Shaping a minibinder against a bacterial MEKHLA domain-containing protein

This site on a bacterial MEKHLA domain-containing protein mixes leucines and isoleucines with serines, histidines and acidic loops. A binder must cover the greasy side chains without leaving their polar neighbours short of partners.

Target sequence: MTSFDDDDGASLMTPHMAATDPAFAALLLSSHLSLAGEPLCPAAWETERDAARWLYEQAPFGLLAHDTSVDPRFVYANRTAQDRFGYSWDEFVGLPSRLSARPDGQEDREAFVRAVTDDHYATGYQGIRVGKGGRTFWIEDVTMWDLIDTHGRIHGQAAVFRSSSPTGR

Starting minibinder, 81 residues: MMEDIREFIKERKKELKAFLKNIFKKKDAEKFLEEMEKKAAEEAAKLSKKYPEQREYIGVYLKNFFYVVIFFVEKELKKQQ

In silico complex, binder last:
Amino acid sequence: MTSFDDDDGASLMTPHMAATDPAFAALLLSSHLSLAGEPLCPAAWETERDAARWLYEQAPFGLLAHDTSVDPRFVYANRTAQDRFGYSWDEFVGLPSRLSARPDGQEDREAFVRAVTDDHYATGYQGIRVGKGGRTFWIEDVTMWDLIDTHGRIHGQAAVFRSSSPTGR
Amino acid sequence: MMEDIREFIKERKKELKAFLKNIFKKKDAEKFLEEMEKKAAEEAAKLSKKYPEQREYIGVYLKNFFYVVIFFVEKELKKQQ
Repeated sequence: MTSFDDDDGASLMTPHMAATDPAFAALLLSSHLSLAGEPLCPAAWETERDAARWLYEQAPFGLLAHDTSVDPRFVYANRTAQDRFGYSWDEFVGLPSRLSARPDGQEDREAFVRAVTDDHYATGYQGIRVGKGGRTFWIEDVTMWDLIDTHGRIHGQAAVFRSSSPTGR
Repeated sequence: MMEDIREFIKERKKELKAFLKNIFKKKDAEKFLEEMEKKAAEEAAKLSKKYPEQREYIGVYLKNFFYVVIFFVEKELKKQQ
């Protein structure tokens, strides 16, 4: 028996995780509230399953998460993020997260990365992202936070962007 | 309900920040964590009475927050060593 295969944390951050997995939604919601101090959505959900479905299918914000590997890869993208980037779930999951960004915001990015390193969350970022086919767009009002579970283990990072706009205007 | 939890977390994060500003030893950390656990448990009980249909959900949020507090205290204790 390989005990690491039974680790709930490893299961939550694997490529076969369902888009509406309730345990992952609980991780997203609870870690965000604990670290950022604000609910990811102000509405209270009756069940984790309802929250997972809403986050994936209906949330007006783009929601992304990547793992903790040396070259972090996306493990989650809600439908809003999929529509904005032009990637389906299967195209997004496994994609190196570095491929979705440009270096143009390096000074703001450095301050943002430092805040995430220190506090395990940061808010107020904006930056240019690269979607399918190389097209670019702004993501705005970005919060990034560490996915810390109820045992203090970090499984990856999540980001939400609450708006986006075309580049050049 | 979410606003109540948010306000609880906000006030406890002020206390955490104040605690982390000072040099402390392992038993100071243990005392701080014991007090924080008690506050989280009391808040969970209070909010579960106010929102009985959401008591398990309330518990998840407050338990996660307490473990985040542990995470920060232990991280700082190691830095001070």

Every structure and outcome here is computed, and none is measured. Each candidate is compared with the template, the best design so far. Edited positions belong to the binder, and the residues they touch belong to the target.

1. N64D changes a helix 3 asparagine that rests on target Ser30 and hydrogen-bonds to Ser34 and the Ile148 backbone. Modeling suggests a large loss of affinity. No reliable binding pose emerges, probably because aspartate lacks the amide's hydrogen-bond donor and brings charge into the interface.

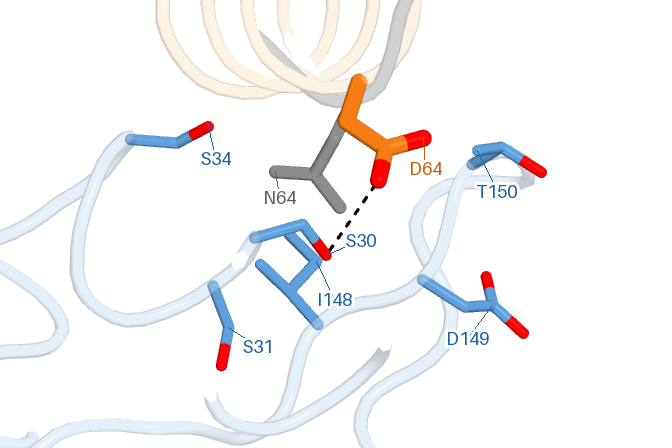
N64D, with the old side chain gray, the new one orange, and target residues including Ser30, Ser34 and Ile148 blue. Throughout, dashed lines are the polar contacts of just the one model drawn; only those that persist from model to model count as bonds in the text.

2. I5W replaces a helix 1 isoleucine lying against target Leu33. Due to this edit, the predicted interaction is severely undermined. The binder's placement becomes uncertain, and the indole may be too bulky here.

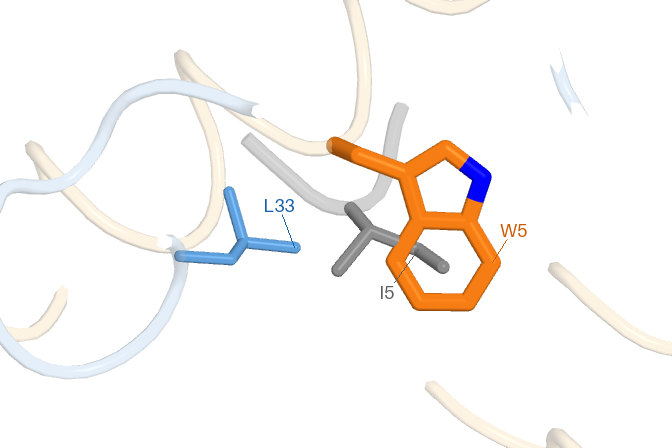
I5W overlaid on the template's pose, beside target Leu33.

3. I9F, N64G and F71E alter, respectively, a helix 1 contact with target Leu33, the amide bridging Ser34 and Ile148, and a helix 3 ring against His120 and Ile154. Probably, they leave the binder binding far less tightly. No dependable complex is modelled. Losing the amide is a plausible cause, though any of the edits could contribute.

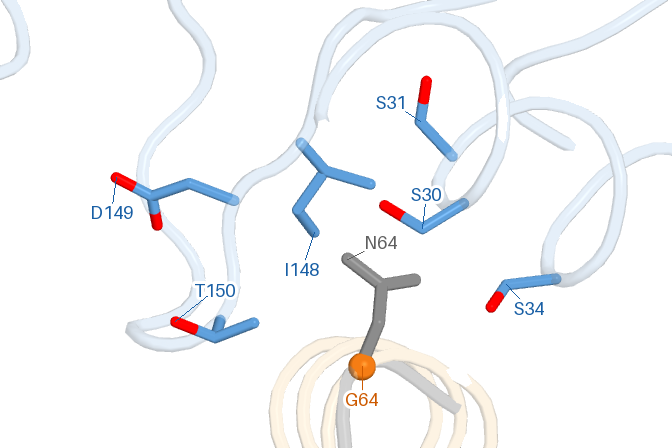
N64G overlaid on the template's pose, near target Ser30, Ser34 and Ile148.

4. M1E changes the first residue, which has no lasting target contact, and N64H replaces the bridging asparagine. Introducing them sharply decreases predicted affinity. The new contacts cannot be trusted, but histidine likely fails to match asparagine's size and bonding geometry.

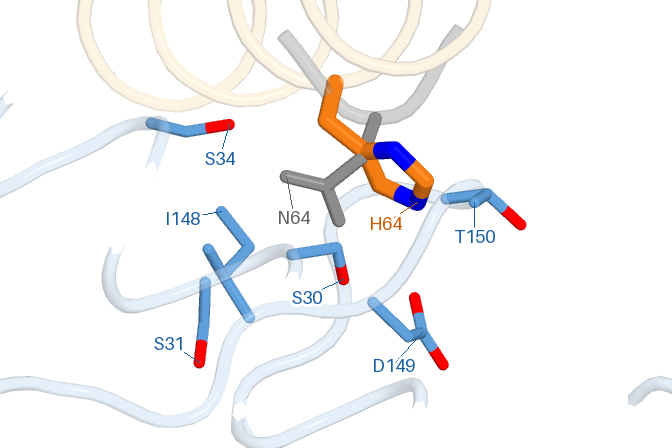
N64H near target Ser30, Ser34 and Ile148.

5. Y67G removes a helix 3 ring from target Thr150 and His151, while F71E replaces the ring against His120 and Ile154. Modeling suggests that the binder loses much of its affinity. It finds no convincing pose. A carboxylate may suit the isoleucine surface poorly, although the edits are not tested apart.

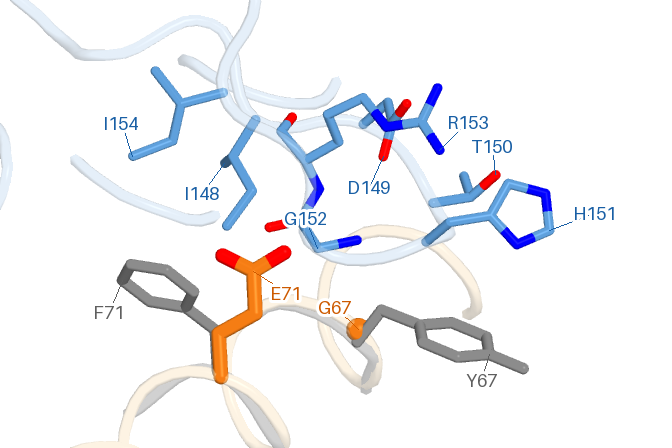
F71E and Y67G overlaid on the template's pose, near target Thr150, His151 and Ile154.

6. R6G removes helix 1's salt bridge to target Glu38. On helix 3, F65V alters a contact with Ser34, and K75G removes a hydrogen bond to His120. Due to these edits, the modelled interaction is greatly weakened. With no clear pose to inspect, lost polar bonds and helices loosened by glycine are both possible reasons.

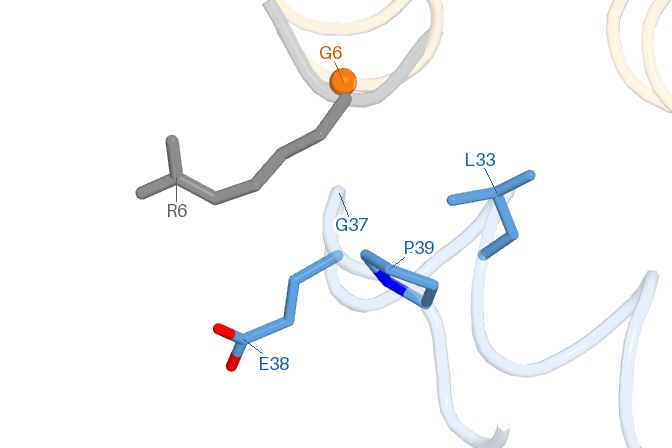
R6G near target Glu38 and Pro39.

7. V68W enlarges a helix 3 valine seated against target Ser34 and Ile148. Probably, the binder holds the target much less tightly. No settled arrangement results, suggesting too little room for tryptophan.

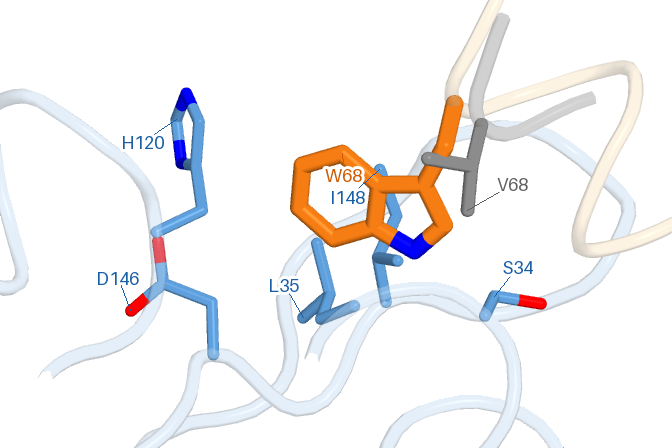
V68W among target Ser34, Leu35, His120 and Ile148.

8. F65S, F71L and F72V replace rings touching, in turn, target Ser34; His120 and Ile154; and Leu35, Asp119 and His120. Introducing them leaves predicted affinity about unchanged, so the starting design remains the template. Ser65 keeps the backbone hydrogen bond to Ser34, Leu71 meets His120 and Ile148, and Val72 has no steady partner. Gains elsewhere, such as binder Val60 against target Thr150, may offset the lost contacts.

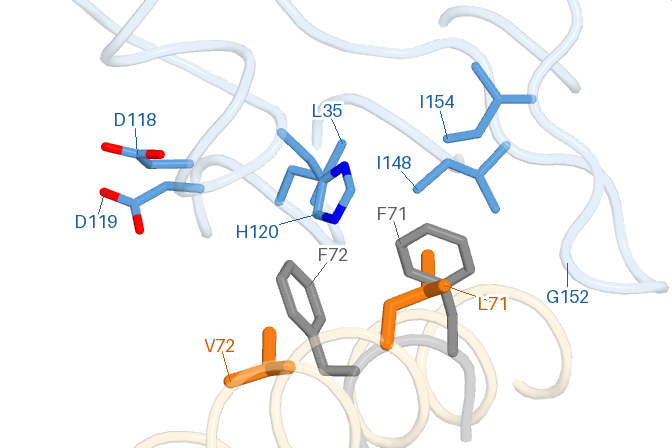
F71L and F72V near target Leu35, His120 and Ile148.

9. Y67T shortens the side chain lying on target Thr150 and His151. Modeling suggests that the binder gains affinity, and this candidate becomes the template. Thr67 hydrogen-bonds to the Thr150 backbone, so a small side chain may fit this loop more comfortably than a ring.

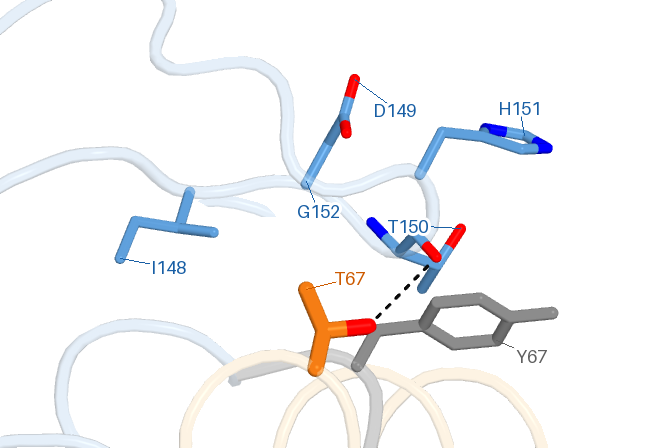
Y67T beside target Thr150 and His151.

10. F65L changes the ring on target Ser34, T67G removes the bond to Thr150, and F71M replaces a ring now touching His120, Ile148, Gly152 and Ile154. Due to these edits, the predicted interaction is reinforced, and all are carried forward. Leu65 grazes Ser34, Gly67 skims the stretch from Ile148 to Gly152, and Met71 keeps every partner but Ile154. Binder Arg6, Ile9 and Ile70 gain contacts with target Gly37, Ser34 and His151, respectively. Perhaps the slimmer side chains together let the helices settle closer.

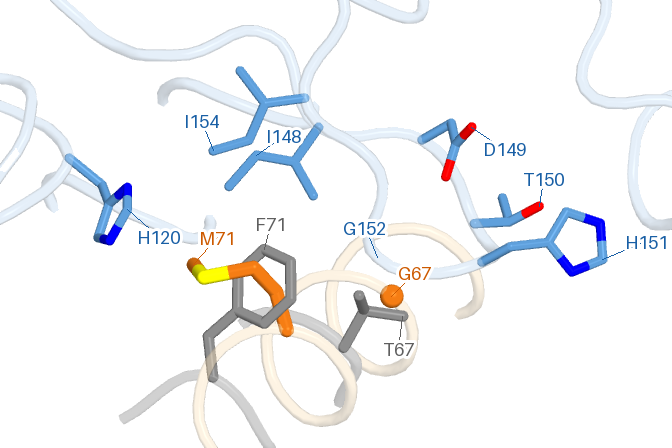
F71M and T67G near target His120, Ile148 and Thr150.

11. E53Q neutralizes a loop charge near target Glu46, Q54I changes a neighbour that brushes Ala44 and Trp45, and E56L alters a helix 3 residue without a regular partner. Probably, they leave binding far weaker. Gln53 only grazes Glu46, while Ile54 presses against it. Covering an acid with hydrocarbon may be costly, but the contacts do not explain so large a loss.

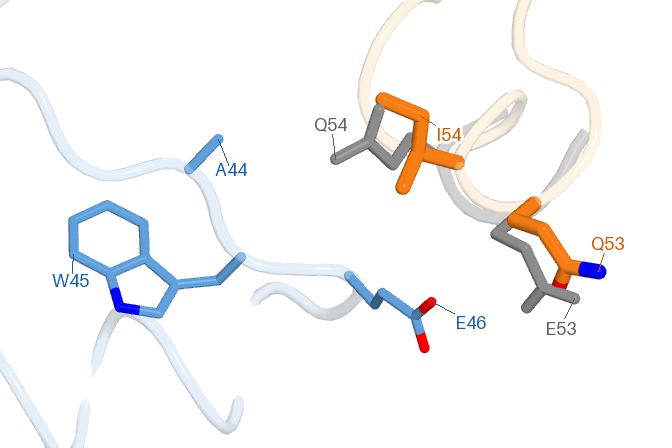
Q54I and E53Q beside target Ala44, Trp45 and Glu46.

12. E56L returns with V68K, at the valine touching target Ser34, Leu35 and Ile148, and M71K, at the methionine on His120, Ile148 and Gly152. Introducing them steeply decreases computed affinity. No credible pose remains, likely because lysines must shed water to occupy these largely nonpolar sites.

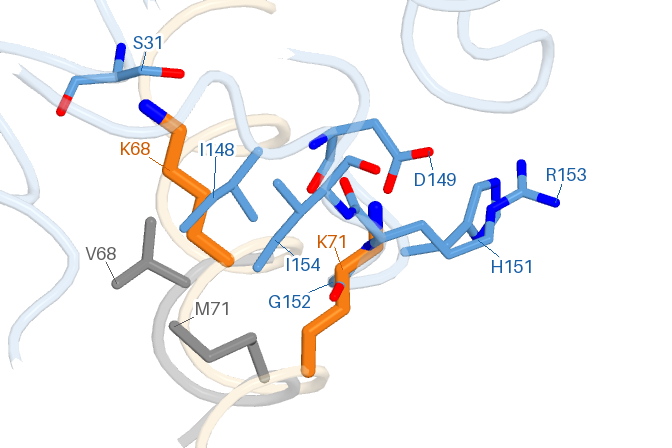
V68K and M71K overlaid on the template's pose, near target Ile148, Gly152 and Ile154.

13. Y57M replaces a helix 3 tyrosine resting on target Glu48, and M71F restores the ring at the His120, Ile148 and Gly152 contact. Modeling suggests a gain in affinity, and both edits enter the template. Met57 touches Thr47 and Glu48, Phe71 regains Ile154, and binder Glu56 and Val60 also engage target Glu48. Fuller coverage of either patch could account for the gain.

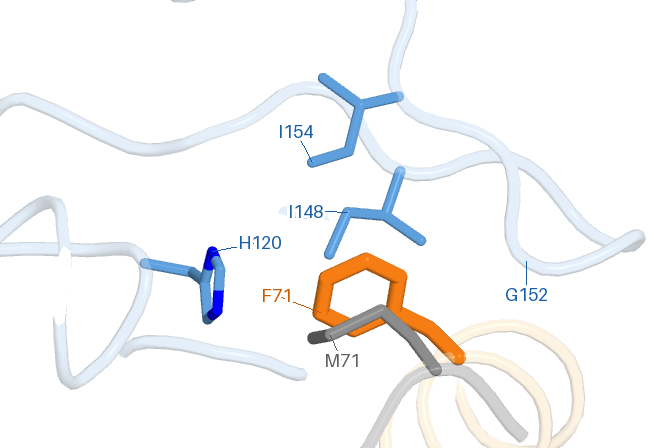
M71F among target His120, Ile148, Gly152 and Ile154.

14. V60F enlarges a helix 3 valine touching target Ala26 and Glu48, G67S adds a side chain beside the Thr150 loop, and F71Q replaces the ring on His120 and the isoleucines. Due to these edits, the expected interaction is badly undermined. The pose is unresolved, so crowding at binder position 60 or 67 and polarity at 71 all remain suspects.

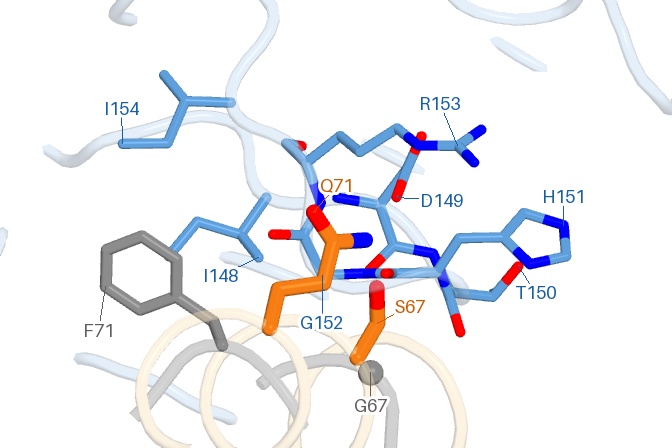
F71Q and G67S overlaid on the template's pose, near target Ile148, Thr150 and Ile154.

15. E56R reverses a charge lying against target Thr47 and Glu48, and F72Y adds a hydroxyl to the ring on Leu35 and His120. Probably, the binder binds about as tightly, and the template stays. Arg56 forms a salt bridge with Glu48, and Tyr72 adds a hydrogen bond to the Asp119 backbone. These may merely compensate for the packing and backbone bond that Glu56 supplies.

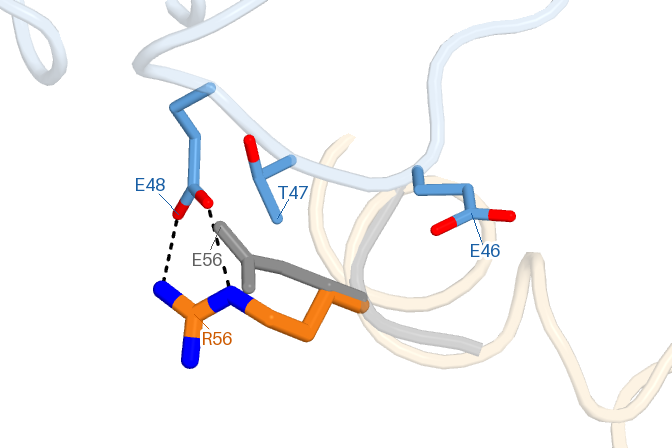
E56R beside target Glu46, Thr47 and Glu48.

16. R6K changes the arginine bonded to target Gly37 and Glu38, E56R again alters the Glu48 contact, and K63R lengthens a helix 3 residue that just reaches Thr150. Introducing them leaves predicted affinity essentially unchanged, and none is kept. Lys6 retains the Glu38 salt bridge but loses Gly37, Arg56 pairs with Glu48, and Arg63 meets target Phe4. Gains and losses appear to cancel.

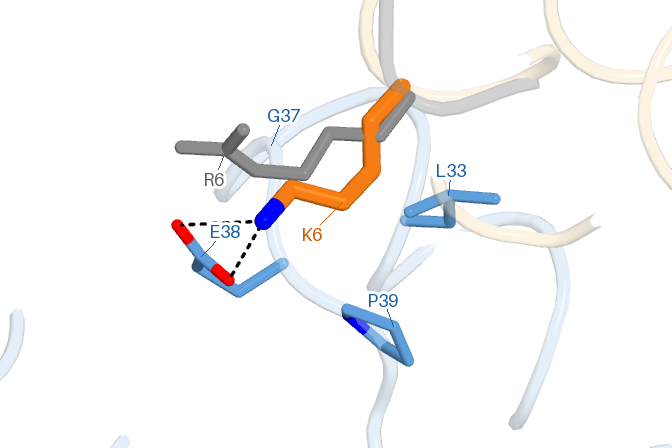
R6K near target Gly37, Glu38 and Pro39.

Candidate 13 is the best design overall. It differs from the start by Y57M, F65L and Y67G, and is predicted to bind far better, with a confidently modelled interface.

Final sequence: MMEDIREFIKERKKELKAFLKNIFKKKDAEKFLEEMEKKAAEEAAKLSKKYPEQREMIGVYLKNLFGVVIFFVEKELKKQQ

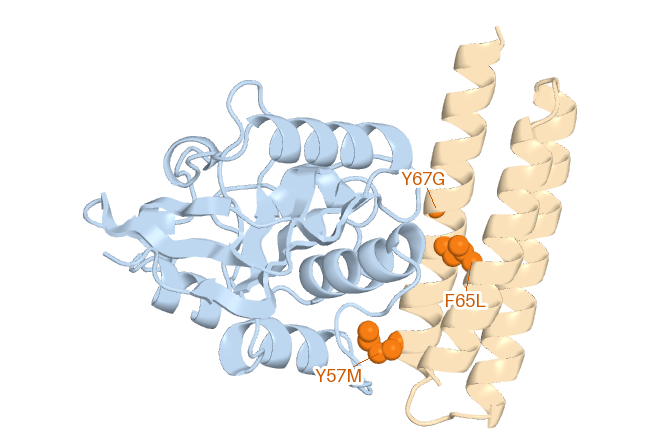
The final complex, with the target pale blue, the binder pale orange and side chains that differ from the start as orange spheres.

The predictions favor an interface centred on binder helix 3. Position 64 calls for asparagine, whose amide links target Ser30, Ser34 and the Ile148 backbone. Position 68 suits a compact valine, and 71 a hydrophobe, with phenylalanine covering the most target residues. Position 67 favors a small residue against the Thr150 loop. Binder Met57 and Leu65 belong to favorable combinations, though neither is tested alone, while Tyr61 and Phe72 cover target leucines. On helix 1, the best model keeps isoleucines at 5 and 9, a positive charge at 6 facing target Glu38, and Lys13 bonded to the target backbone.

The predictions argue against replacing binder Asn64 or placing tryptophan at 5 or 68. Charged or polar side chains at 71, lysine at 68 and the joint loss of polarity at 53, 54 and 56 also look unfavorable, though that evidence comes only from combined edits. Candidates that add a salt bridge to target Glu48 show no clear predicted benefit.